User: How does this starting nanobody sit on its target, a bacterial protein of the phage Gp37/Gp68 family?

Target: MSTKIEWTTETWNPVTGCTQLSAGCANCYAKTIALQMQKNGVRKYMNGFTVTMHEYTLNMPRLLREPSFIFVCSMSDLFHKDVPFEFIDKVMAVIRSTPRHTYQILTKRAERMAEYFATRAIPANVWLGVTVEVPSVKYRIDCLRNLPASIRFLSCEPLVEDLGELDLTNIDWVIVGGEHAINARPMKEEWVLSIKEQAEKQGALFFFKQWGSIGSDGVYRSVERNGSELQGKTYKAMTTVNRHTLFG

Nanobody: QVQLVESGGGLVQAGASLRLSCAASGSTKEFLLSVMGWYRQAPGKQRELVAAIMPLSGITNYADSVKGRFTISRDRAKNMVYLQMNSLKPEDTAVYYCNFALPILGRIEKSWGQGTQVTVSS

Expert: Its loops cover a largely hydrophobic sheet. Numbering sequentially along each chain, binder Leu33 in CDR1 meets target Trp127, Ile151, Trp173 and Leu205. CDR2 lies near target Trp7 and Phe69, while CDR3 crosses the strands around target Gln104. All structures and binding changes here are computational predictions, not measurements. Each step edits the incumbent, the best binder so far, and contact partners are always target residues.

User: Leu33 occupies that patch, and CDR3's Leu105 contacts Phe71, Gln104, Phe153 and Ile175. Is L33K+L105Q deleterious?

Expert: Yes, severely, in the prediction. No reliable pose emerges, probably because polar groups suit these greasy sites poorly.

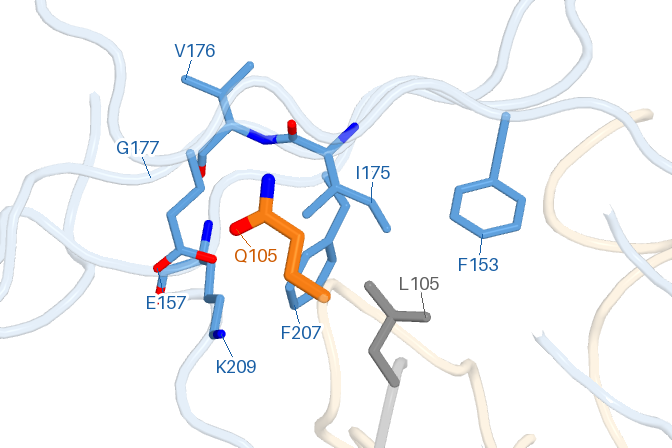
L105Q overlaid on the earlier pose near target Phe153 and Ile175, with the old side chain gray, the new orange and target residues blue. The close-ups each come from a single predicted structure, whose polar contacts are dashed; the description keeps to bonds found in a majority of the models.

User: CDR2's Asn61 hydrogen-bonds to Glu66, and CDR3's Arg107 lies against the like-charged Lys209. Does N61K+R107F bind more tightly or loosely?

Expert: Neither; predicted binding is about equal. Lys61 forms a salt bridge with Glu66, and Phe107 touches Lys209 and Met238, without net benefit. The incumbent stays.

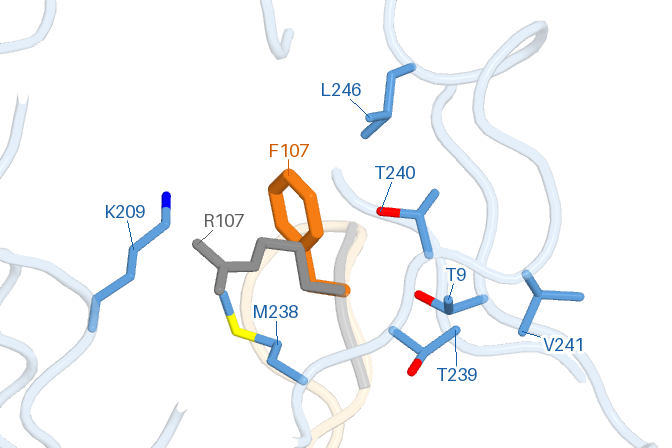
R107F near target Lys209 and Met238.

User: True or false: L105G, removing the side chain against Phe71, Phe153 and Ile175, outperforms the incumbent.

Expert: False; it is predicted to fall far behind, with no dependable pose. Glycine presumably leaves the pocket empty and loosens the loop.

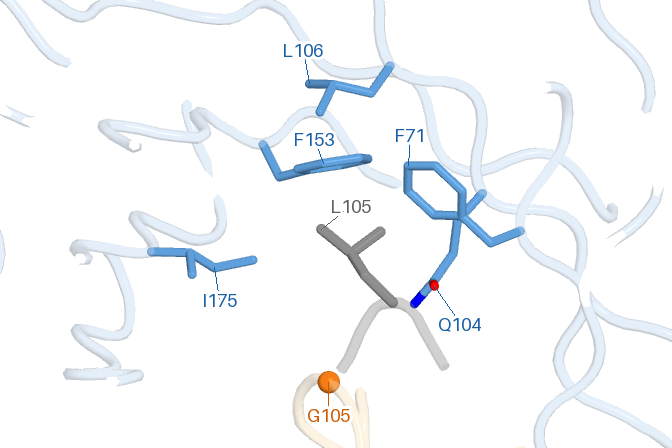
L105G near target Phe71, Phe153 and Ile175.

User: Leu33 and CDR2's Pro55 both touch Trp127, and Pro55 also meets Phe69. Is L33W+P55A harmful?

Expert: Yes, predicted binding drops sharply, and the pose is uncertain. Tryptophan may be too bulky, or the proline's rigidity may matter.

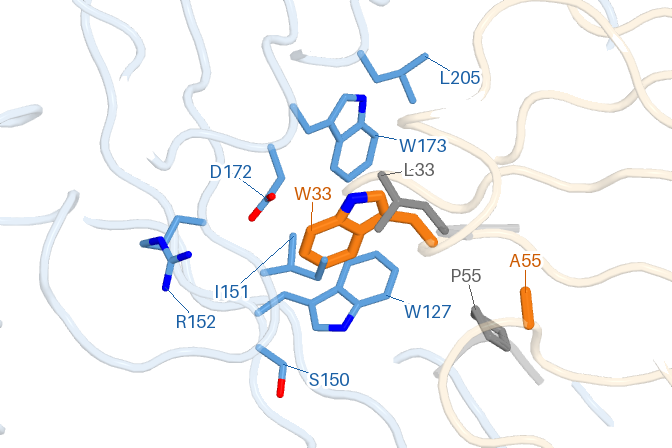
L33W+P55A overlaid on the earlier pose near target Trp127, Ile151 and Trp173.

User: L33Y+L105F replaces the leucines against Trp173 and Phe153 with aromatics. Tighter or looser?

Expert: Far looser, as modelled, without a trustworthy pose. Hydrophobicity alone seems insufficient; at least one site may also demand leucine's shape.

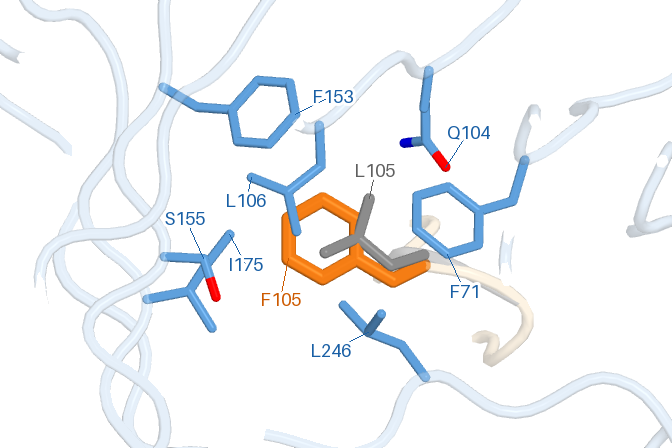
L105F near target Phe71, Phe153 and Ile175.

User: CDR1's Ser27 grazes Leu205, and CDR3's Gly106 brushes Thr9, Phe71 and Gln104. True or false: S27W+G106Q wins.

Expert: False, it is predicted to underperform. Trp27 finds no stable partner, while Gln106 touches Phe71 and makes a backbone hydrogen bond with Thr9. The binder shifts, perhaps to make room, and its Lys29 loses a salt bridge to Asp172.

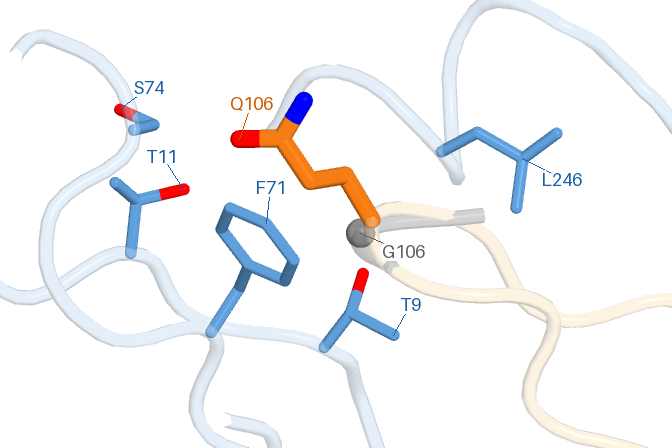
G106Q near target Thr9 and Phe71.

User: CDR3's Pro103 rests on Phe69, with a backbone hydrogen bond to Gln104. Is P103F deleterious?

Expert: No, it is predicted to be advantageous and becomes the incumbent. Phe103 keeps both contacts and adds Trp7, Thr8 and Thr9, probably filling space that proline leaves open. Binder framework residues Tyr39 and Leu49 also reach Glu6.

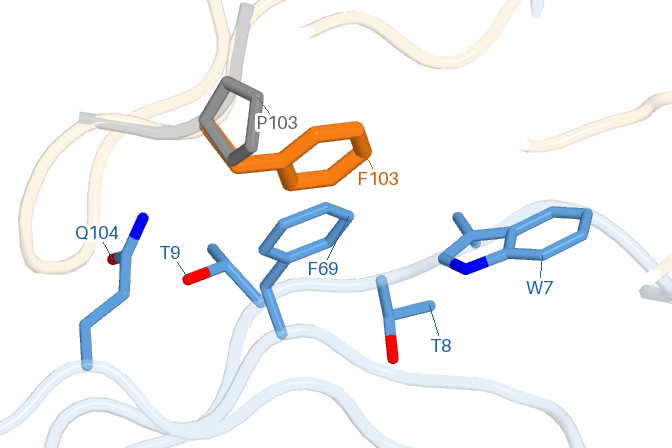
P103F near target Trp7, Thr8, Thr9 and Phe69.

User: Arg107 adjoins Lys209 and now hydrogen-bonds to Gln210, while CDR3's Lys110 pairs with Glu6. Is R107F+K110Y tighter or looser?

Expert: Neither, by prediction, so the incumbent holds. Phe107 meets Lys209 and Thr239, and Tyr110 lies on Trp7 and hydrogen-bonds to its backbone. Lost contacts with Glu6 may offset these gains.

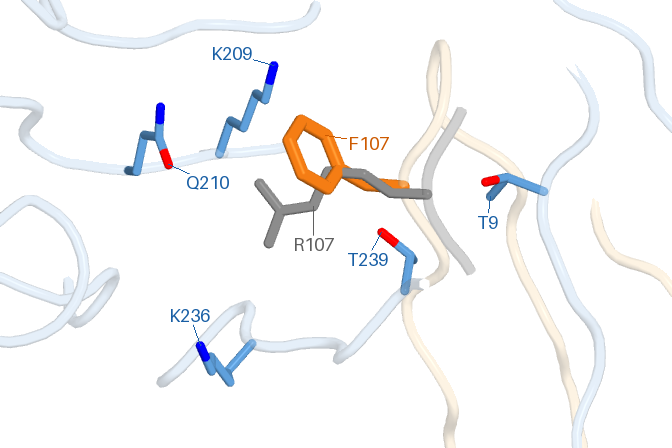
R107F near target Lys209, Gln210 and Thr239.

User: CDR2's Ile59 touches Trp7, and Leu105 sits against Phe71 and Phe153. True or false: I59H+L105I beats the incumbent.

Expert: False; the prediction is much worse, with no credible pose. Isoleucine branches nearer the backbone and may misfit the pocket, though the more polar histidine could be responsible.

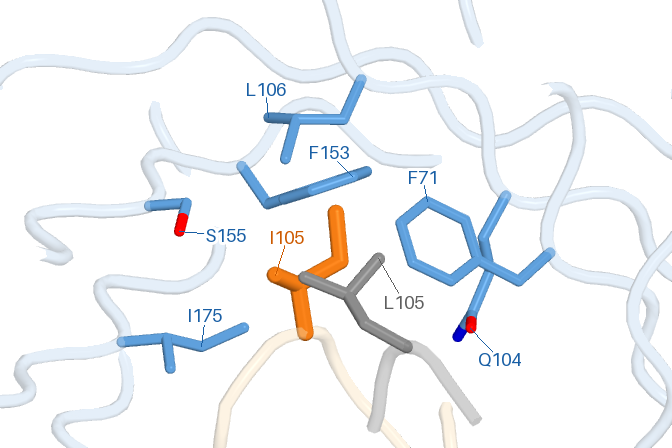
L105I overlaid on the earlier pose near target Phe71 and Phe153.

User: CDR1's Glu30 leans on Leu205, and Arg107 still faces Lys209. Does E30S+R107E hurt?

Expert: No, predicted binding improves, and both edits join the incumbent. Ser30 still touches Leu205, while Glu107 forms salt bridges with Lys209 and Lys236. Turning repulsion into attraction is a plausible reason, although neither edit is tested alone.

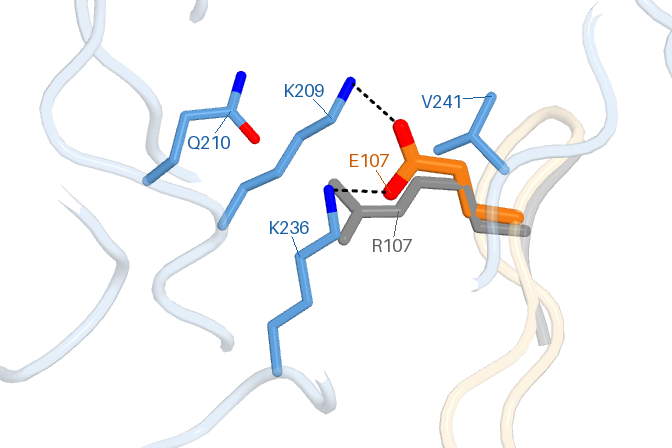
R107E near target Lys209 and Lys236.

User: CDR2's Leu56 contacts Trp127 and Ile151, and Glu107 holds those lysines. Is L56H+E107V tighter or looser?

Expert: Looser, the model predicts. His56 only skims Ser150, and Val107 makes glancing contacts without salt bridges. Losing either the hydrophobic packing or the charge pairing could explain it.

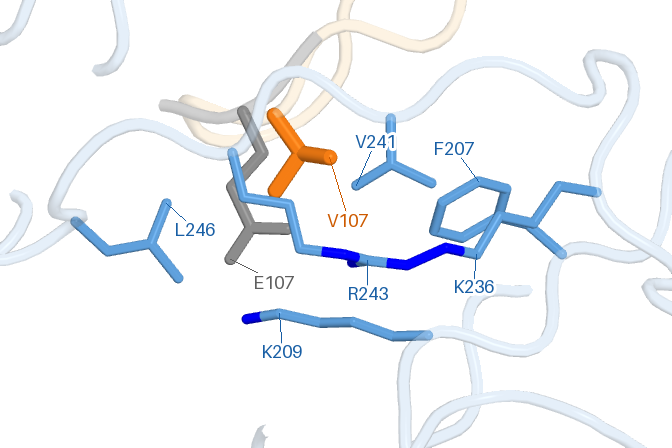
E107V near target Phe207, Lys209 and Lys236.

User: CDR1's Val35 rests on Trp7 and Phe69, and Gly106 lightly touches Thr9 and Phe71. True or false: V35Y+G106L comes out ahead.

Expert: False, it is predicted to trail badly. Tyr35 hydrogen-bonds to Trp7, and Leu106 meets Thr11 and Phe71, but the pose moves and CDR2 loses contacts with Trp7, Thr102 and Trp127. Both steps enlarging Gly106 shift the binder, suggesting little room there.

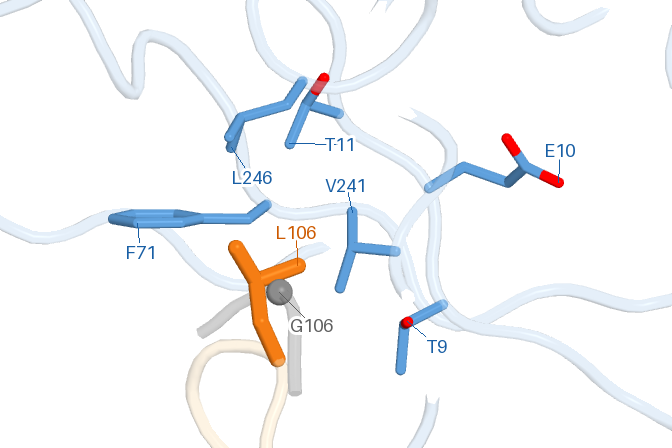
G106L near target Thr11 and Phe71.

User: CDR3's Ala101 has no lasting target contact. Is A101S deleterious?

Expert: No, it is predicted to be neutral and is not kept. Serine finds no steady partner either, which likely explains the tie.

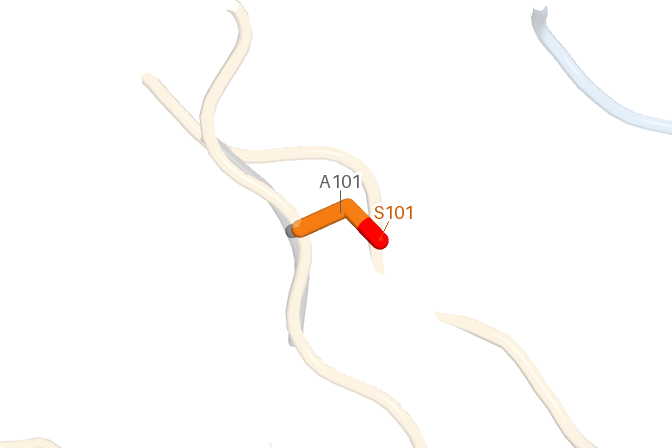
A101S, with no target residue close enough to draw.

User: Leu33 still meets Trp127 and its neighbours, and Leu105 meets Phe71 and Phe153. Is L33Y+L105Y tighter or looser?

Expert: Much looser, by prediction. Tyr33 gains Asp172 but loses Trp127. Tyr105 touches Phe71 and target Leu106 but loses Phe153 and the backbone bond to Gln104. The rings seem unable to seat as the leucines do.

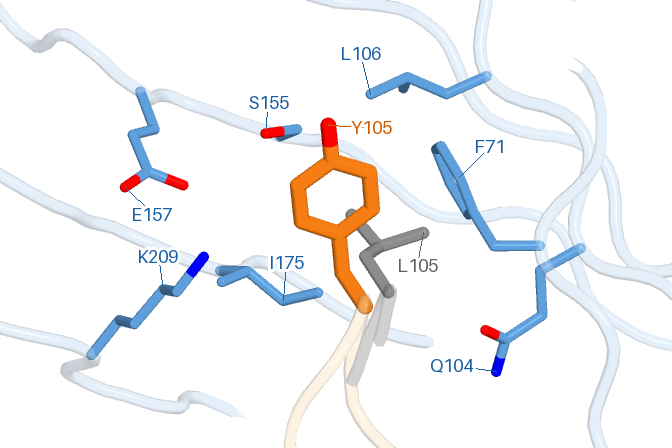
L105Y near target Phe71, Gln104 and Leu106.

User: True or false: L56F, changing the leucine against Trp127 and Ile151, outperforms the incumbent.

Expert: False, with a large predicted loss. Phe56 keeps only Ile151, and binder Met54 leaves Thr102 and Trp127. Like histidine, this ring loses Trp127, suggesting the site prefers leucine's branched shape.

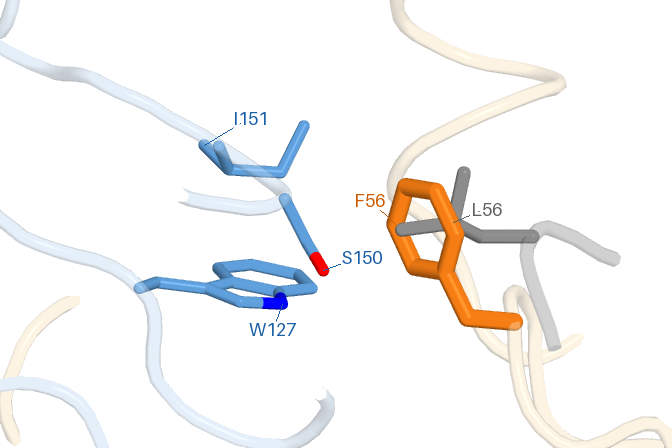
L56F near target Trp127 and Ile151.

User: CDR2's Met54 touches Phe69, Thr102 and Trp127. CDR3's Glu109 touches Phe207 and Lys236 and hydrogen-bonds to Ala237's backbone. Is M54Q+E109Y harmful?

Expert: No, it is predicted to help and becomes the incumbent. Gln54 trades its packing for a hydrogen bond to Thr102, while Tyr109 lies against Phe207, Lys236 and Met238. The new bond or the ring's broader nonpolar surface may be responsible.

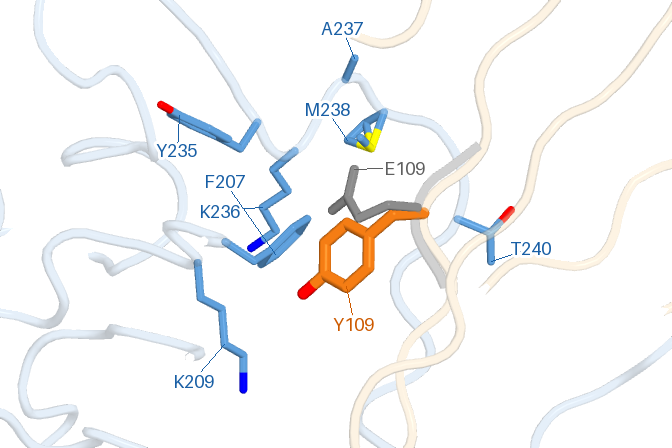
E109Y near target Phe207, Lys236 and Met238.

User: Which design is best overall?

Expert: This incumbent, carrying E30S+M54Q+P103F+R107E+E109Y. It is predicted to bind far better than the start, with a confidently modelled interface.

Final nanobody: QVQLVESGGGLVQAGASLRLSCAASGSTKSFLLSVMGWYRQAPGKQRELVAAIQPLSGITNYADSVKGRFTISRDRAKNMVYLQMNSLKPEDTAVYYCNFALFILGEIYKSWGQGTQVTVSS

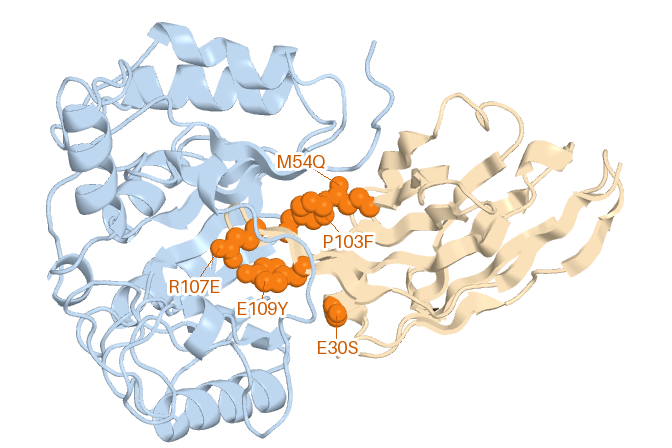
The final complex, with the target pale blue, the binder pale orange and side chains differing from the start as orange spheres.

User: What does this target want from a binder?

Expert: The predictions favor leucines at binder positions 33, 56 and 105, fitted to the hydrophobic sheet around target Trp127, Ile151, Trp173, Phe71 and Phe153. Every step replacing one fares worse, although Leu33 is never changed alone. They also favor phenylalanine at 103, reaching target Trp7 and Phe69 while keeping the backbone bond to Gln104.

Paired edits give more tentative support to an acid at binder 107 facing target Lys209, a hydrogen-bonding side chain at 54 beside Thr102, and an aromatic at 109 against Phe207 and Met238. The predictions argue against rings or polar groups replacing the leucines, emptying the pocket at 105, and added bulk around binder Val35 and Gly106, where new contacts come with a displaced pose.